# Design review: a minibinder for a Magnetococcus ArsR-family regulator

The target was an ArsR-family transcriptional regulator from Magnetococcus.

Target sequence: MPHPLTNLAESFKALSEPLRVRLLLLMLHAGEMCVHECMLVTKHPQSTVSRHLGALYKSGWLERRRQGVWIYYSLSGSLADWKQQCIQGLFSTHCEDEWLAQDTKKLRKIRHQLATVPYATDTVPDVG

Starting binder sequence: GMTKEEIEKEWEKLFKEAQKKNKKFIKENGLEPDDDEAAEAMSLFAFEARLELLAMILKAKRESQ

The two are predicted to dock like this:
């Protein structure tokens, strides 16, 4: 039978990768992102980013939504209280880190440049 | 630079190309169209189309100045 702490351990194991923590904190700060934005900001290839976002999704740290052809990842709206406290503790400690400011600046630049580019739908995704 | 109408026309073309890439990806991998992997691939192809269009817009802006 599985150990009663197995799901808890898997949740922490999902955060044992620096890129996963980076993406999690970036999304806490910036809101939802698609895979390609994550690729451009972090400068990692699609296969790497998709694998890490998938791991964060399966462990319950992230959720995702579809809008037309677009898929967005964001912090789960149903995070257990301990996960919320964990993320808030990490963010309060690192919210002024230079790496987060640089990632946020890259994201804003990408979104600004793409603001004039149409989508398949009539609605433009919400950008923070 | 590109007019709004030109941008929309190029977007339609690039988006249709992205849809064709996704249809091929679905067929090659034996996926259903609403499969999570197929939906992720479509999102990536569509975003790449947006980046290609952005490159066209920026090029046209430089050439008109």
């Amino acid at each position: 039978m599985p150990h009663p702490l197995t799901n808890l351990a898997e949740s922490f194991k999902a955060l044992s990768e620096p890129l996963r923590v980076r993406l999690l904190l970036l999304m806490l700060h910036a809101g939802e992102m698609c895979v390609h934005e994550c690729m451009l900001v972090t400068k990692h290839p699609q296969s790497t980013v998709s694998r890490h976002l998938g791991a964060l999704y399966k462990s319950g740290w992230l959720e995702r939504r579809r809008q037309g052809v677009w898929i967005y990842y964001s912090l789960s709206g149903s995070l257990a209280d301990w996960k919320q406290q964990c993320i808030q503790g990490l963010f309060s400690t690192h919210c002024e880190d230079e790496w987060l400011a640089q990632d946020t600046k890259k994201l804003r630049k990408i979104r600004h440049q793409l603001a004039t580019v149409p989508y398949a739908t009539d609605t433009v995704p919400d950008v923070g | 630079g590109m007019t709004k109408e030109e941008i929309e026309k190029e977007w339609e073309k690039l988006f249709k190309e992205a849809q064709k890439k996704n249809k091929k990806f679905i067929k090659e991998n034996g996926l259903e169209p609403d499969d999570d992997e197929a939906a992720e691939a479509m999102s990536l192809f569509a975003f790449e189309a947006r980046l290609e269009l952005l490159a066209m817009i920026l090029k046209a802006k430089r050439e008109s100045q």

All structures and binding outcomes described here were computed, and none was measured in an assay.

## The binder's helices and connecting loop

The first variant carried F15R, exchanging an aromatic ring in helix 1 for a long, positively charged side chain. Phe15 had no assignable contacts, since the starting design could not be placed reliably on the target. In terms of predicted binding, F15R was a step backward. The variant had no reliable placement either, so contacts could not explain the loss. The starting design remained the template, the best design so far and the basis for the next substitution.

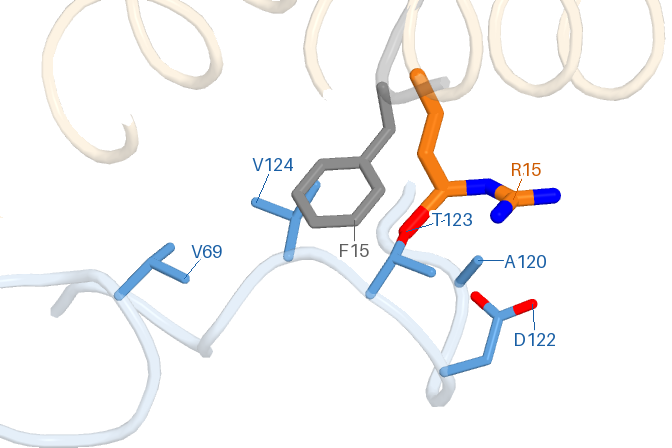
F15R near target Val69, Ala120 and Thr123, with the old side chain in gray, the new one in orange and target residues in blue. Throughout, dashed lines are the polar contacts of just the one model drawn; the text follows the consensus of the predictions, so the two can differ.

D35F replaced an acidic residue in the binder's loop, likewise without assignable contacts, with an aromatic one. With D35F in place, the binder was predicted to bind about as well as before. Phe35 found no consistent partner on the target, which may be why the added hydrophobic surface made little difference. The template was unchanged.

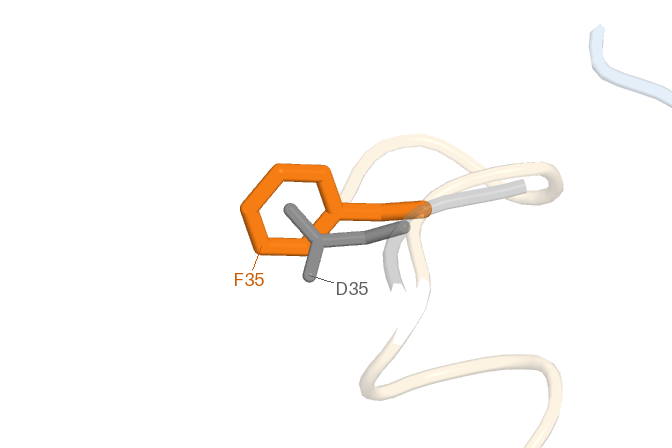
D35F, with no target residue near enough to be drawn.

L58K put a charged side chain toward the end of helix 2, where the contacts of Leu58 were also undefined. As far as modelled binding went, the substitution was beneficial. The binder now took up a defined position, although Lys58 only grazed target Gln113. So faint a contact hardly explained the gain; removing an exposed hydrophobic side chain may have discouraged competing orientations. L58K was carried forward in the template.

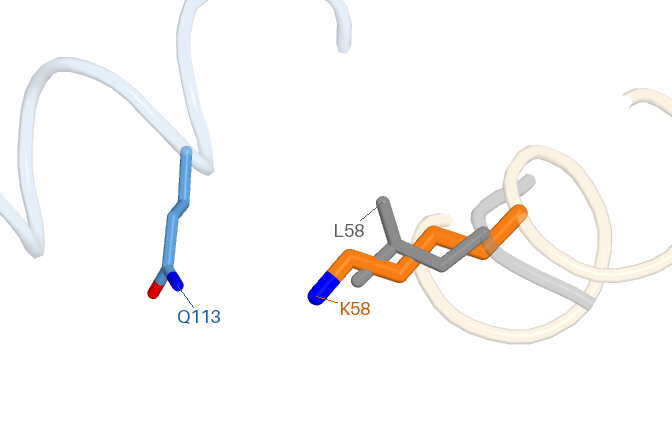
L58K beside target Gln113.

## The middle of helix 2

A46L enlarged a binder alanine that rested against target Trp70. For predicted binding, this was a step back from the template. The variant lost its defined placement, suggesting that the space beside the tryptophan ring could accept a methyl group but not a leucine. Ala46 was retained.

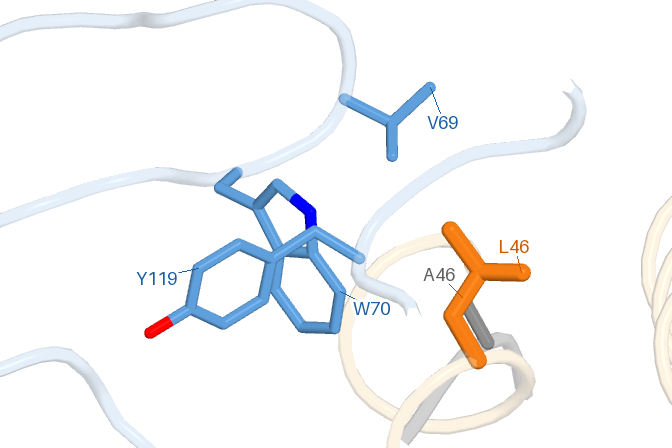
A46L with target Val69, Trp70 and Tyr119.

E40Y introduced an aromatic ring where binder Glu40 lightly brushed target Gln46, Ser50 and Ile71. With this substitution, the binder was expected to bind far worse, and no dependable complex emerged. A rigid tyrosine may have crowded a spot that flexible glutamate could fit, or the negative charge may have mattered. Glu40 stayed.

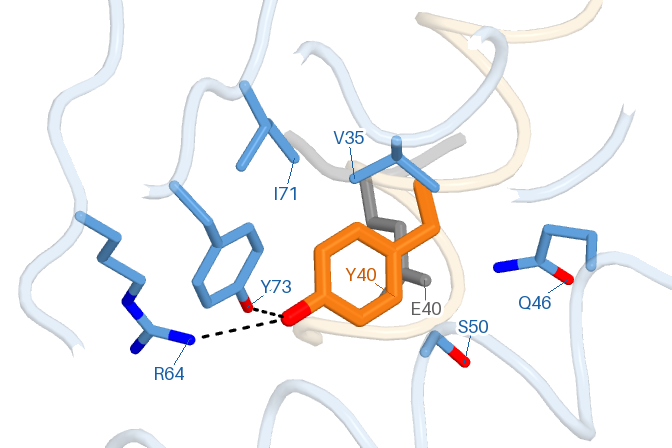
E40Y among target residues including Gln46, Ser50, Arg64 and Ile71.

L51P placed proline within helix 2, at a leucine in marginal contact with target Leu114. The effect on computed binding was strongly detrimental, and the variant could not be positioned with confidence. Proline lacks the backbone amide hydrogen that a helix needs, so distortion of the helix probably cost more than the lost contact. The template kept Leu51.

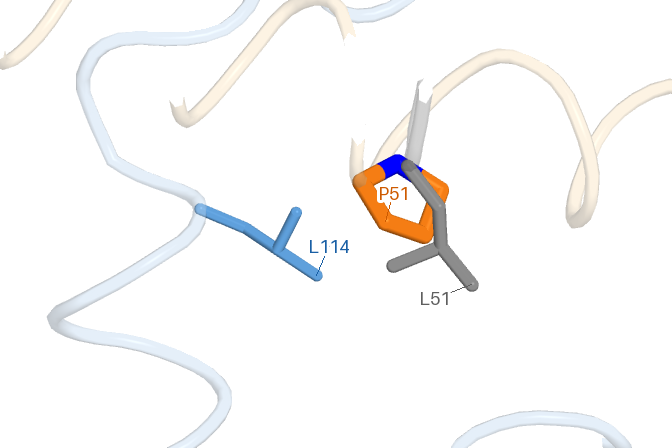
L51P near target Leu114, with the variant overlaid on the earlier design's pose.

S43T added a methyl group to binder Ser43, which lay at the edge of contact with target His36, Val69, Trp70 and Ile71. In terms of predicted binding, it was a large step backward, leaving no reliable binding arrangement. Threonine preserved the hydroxyl, but its branch next to the backbone may have prevented a close approach, and it suits a helix somewhat less well. Ser43 was kept.

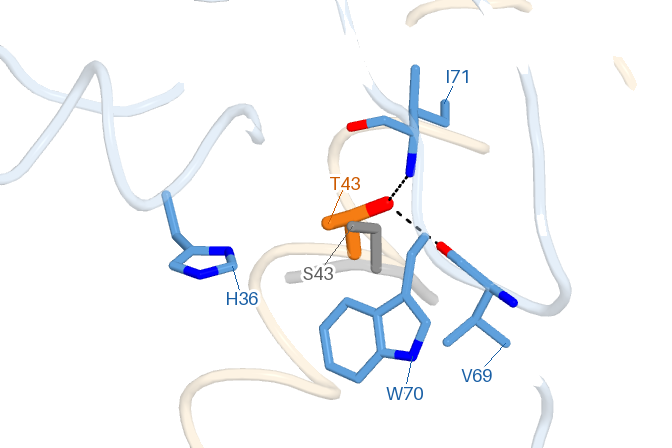
S43T with target His36, Val69, Trp70 and Ile71.

E48D shortened an acidic binder side chain by one methylene; Glu48 had made no persistent contact with the target. With E48D in place, the binder was predicted to bind better. Asp48 formed a hydrogen bond to target His36. Elsewhere, binder Ser43 settled against target Ile71 and hydrogen-bonded to its backbone, while binder Leu44 gained contact with target Val35. The shorter side chain plausibly held its carboxylate at a better distance from the histidine, helping the helix seat itself. E48D joined L58K in the template.

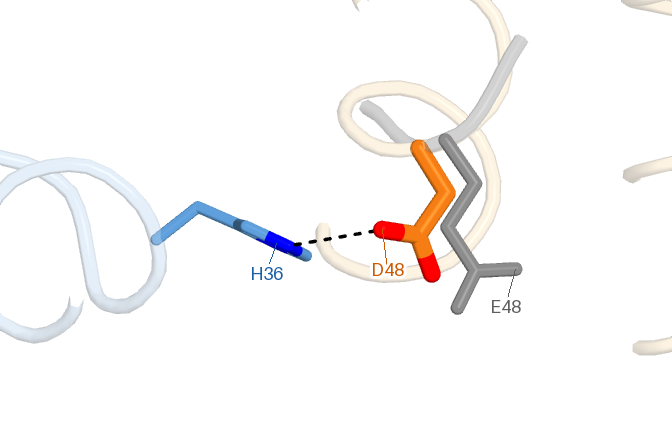
E48D beside target His36.

## Helix 1 and the target's loops

F15H substituted a smaller, more polar ring for binder Phe15, which in this template lay against target Val69. For modelled binding, the substitution was highly detrimental, and the binder no longer had a defined placement. Histidine was probably a poor partner for the nonpolar valine. Together with the earlier arginine result, this suggested a need for hydrophobic character here, and Phe15 remained.

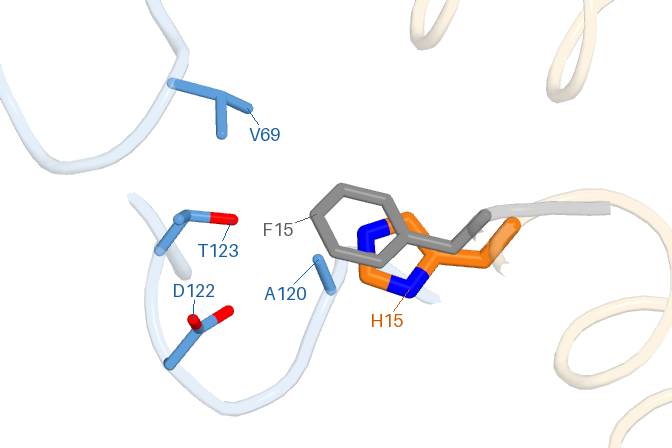
F15H with target Val69, Ala120, Asp122 and Thr123.

W11V replaced the large binder tryptophan that leaned on target Pro118 with a small, branched side chain. Predicted binding fell far below that of the template, and no trustworthy complex was obtained. Valine may have been too short to maintain contact with the proline and its loop. The variant was set aside.

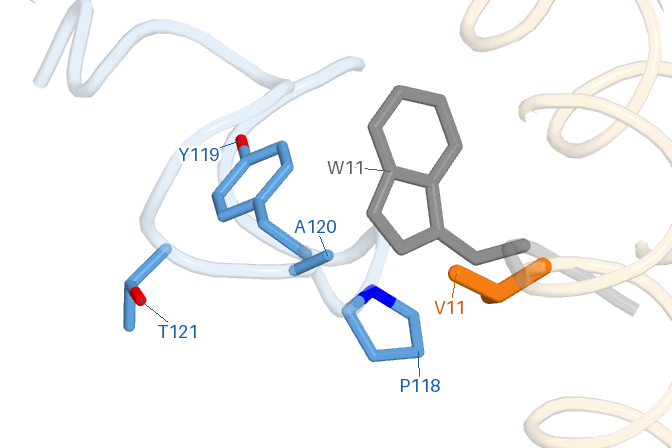
W11V beside target Pro118, Tyr119, Ala120 and Thr121.

## Polar contacts along helix 2

R50A cut binder Arg50 down to a methyl side chain. The arginine had packed against target Trp70, Leu114, Val117 and Tyr119 and hydrogen-bonded to the backbone of Leu114, Val117 and Pro118. With alanine there, the binder was expected to bind far worse. Ala50 only skimmed target Leu114 and Val117, and binder Leu51 lost its packing against Leu114, although binder Ser43 gained contact with target Trp70. Arginine apparently served as an anchor, offering both a long packing surface and donors for backbone carbonyls, and it was retained.

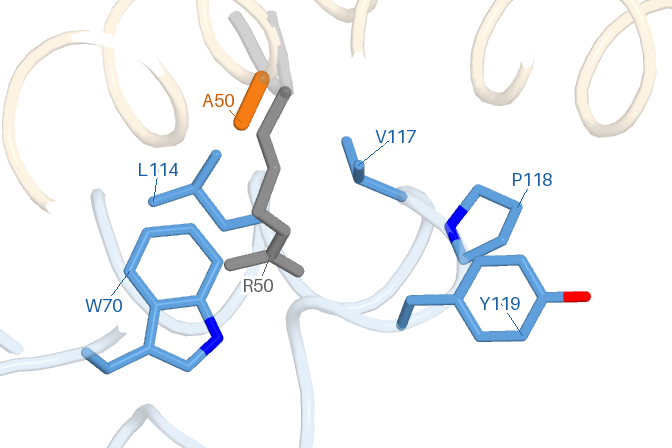
R50A with target Trp70, Leu114, Val117, Pro118 and Tyr119.

S43D introduced a carboxylate where binder Ser43 sat against target Ile71 and hydrogen-bonded to its backbone. As far as predicted binding went, this was detrimental. Asp43 kept a hydrogen bond to that backbone and packed against target Trp70, and binder Trp11 picked up target Ala120. However, binder Leu44 lost its packing with target Val35 and His36, as did binder Phe47 with target Cys34. As with threonine, a larger residue seemed to fit poorly, here perhaps shifting the neighbouring helical turn. The template kept serine.

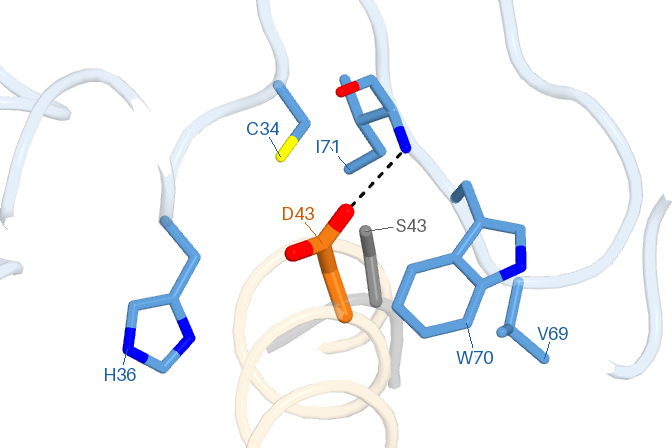
S43D with target Cys34, His36, Val69, Trp70 and Ile71.

D36N removed the charge from binder Asp36, which packed against target Arg64 and formed a salt bridge with it from the start of helix 2. In computed binding, the variant was a step down from the template. Asn36 made only glancing contact with the arginine, and new packing between binder Trp11 and target Ala120 did not compensate. Because asparagine is close to aspartate in size and shape, the missing charge was the likely cause. Asp36 stayed.

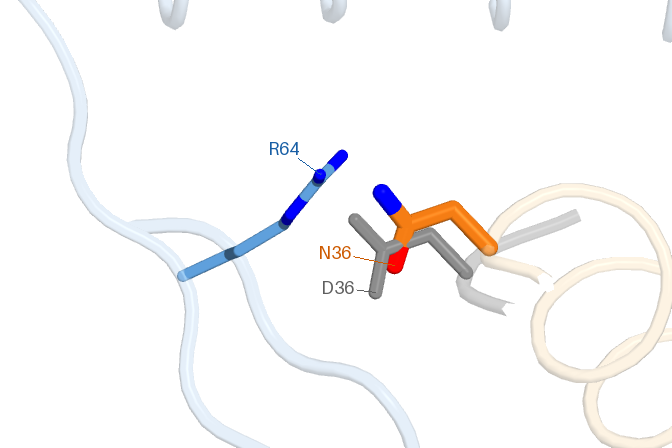
D36N beside target Arg64.

R50P put proline in place of the binder arginine that spanned target Trp70, Leu114, Val117 and Tyr119 and bonded to the nearby backbone. With R50P, the binder was predicted to bind much more weakly, and it had no settled position on the target. Like alanine, proline could not supply the arginine's hydrogen bonds, and it probably disturbed helix 2 as well. The template was unchanged.

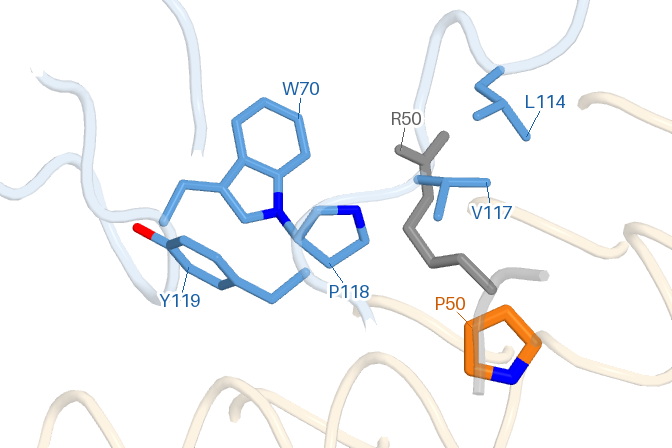
R50P with target Trp70, Leu114, Val117, Pro118 and Tyr119.

## Around target Pro118 and Arg66

W11I exchanged the helix 1 tryptophan, still resting on target Pro118, for a branched aliphatic residue. For predicted binding, the substitution was highly beneficial. Ile11 packed along target Pro118, Tyr119 and Ala120. Its binder neighbour Glu12 gained contact with Ala120 and hydrogen bonds to both the backbone and side chain of target Thr121, although binder Phe47 lost its packing against target Trp70.

Removing the bulky ring plausibly let the target loop lie closer to helix 1. Shrinking the residue was not sufficient, given the valine result, so the extra carbon of isoleucine may have provided the necessary reach. W11I entered the template alongside E48D and L58K.

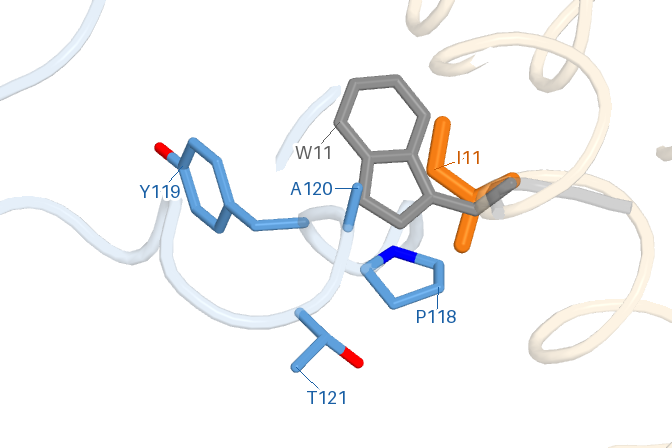
W11I beside target Pro118, Tyr119, Ala120 and Thr121.

A39Q lengthened a helix 2 alanine that had only slight contact with target Arg66, Val69 and Ile71. In terms of predicted binding, it was neither a gain nor a loss. Gln39 packed against Arg66, but that contact may have been offset by the cost of restraining a flexible side chain. The substitution was not carried forward.

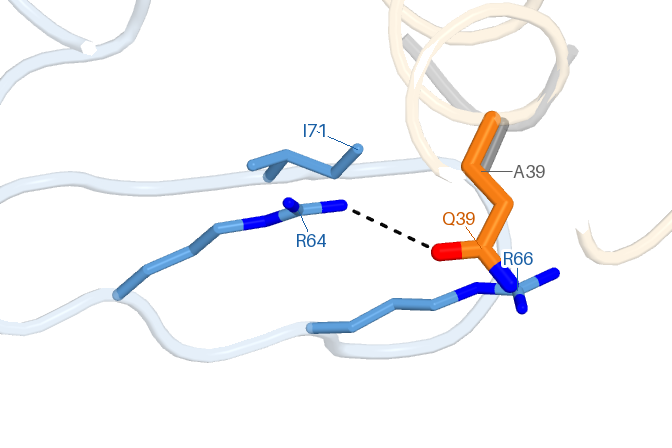
A39Q with target Arg64, Arg66 and Ile71.

## The interface as a whole

The best design combined W11I, E48D and L58K. It had a confidently modelled interface and was predicted to bind far better than the starting design.

Final binder sequence: GMTKEEIEKEIEKLFKEAQKKNKKFIKENGLEPDDDEAAEAMSLFAFDARLELLAMIKKAKRESQ

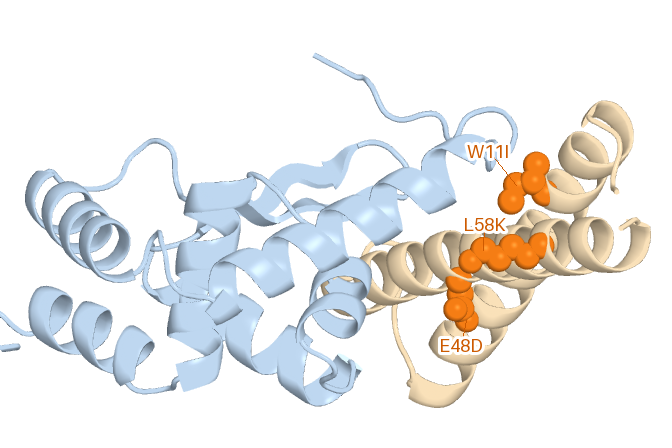
The final complex, with the target in pale blue, the binder in pale orange and the side chains changed from the start as orange spheres.

The predictions favored a binder that held the target's Val117 to Thr123 loop with both helices. From helix 2, that meant arginine at position 50 to bond to the target backbone. From helix 1, it meant isoleucine at 11, rather than tryptophan or valine, a hydrogen-bonding glutamate at 12 and a hydrophobic ring at 15. Binder Ile7, Met42, Leu44, Phe47, Leu51, Leu53 and Leu54 supplied further nonpolar packing, though of these only Leu51 was varied, and Glu12 was also left untested.

Along helix 2, the models favored small residues facing target Val69 to Ile71, namely serine at 43 and alanine at 46. They preferred aspartate at binder position 36 for target Arg64, aspartate at 48 for target His36, and lysine over leucine at 58. The substitutions tried at 35 and 39 made little difference. The predictions argued against added bulk at binder positions 40, 43 and 46, polar replacements at 15, loss of the charged side chains at 36 and 50, and proline within helix 2.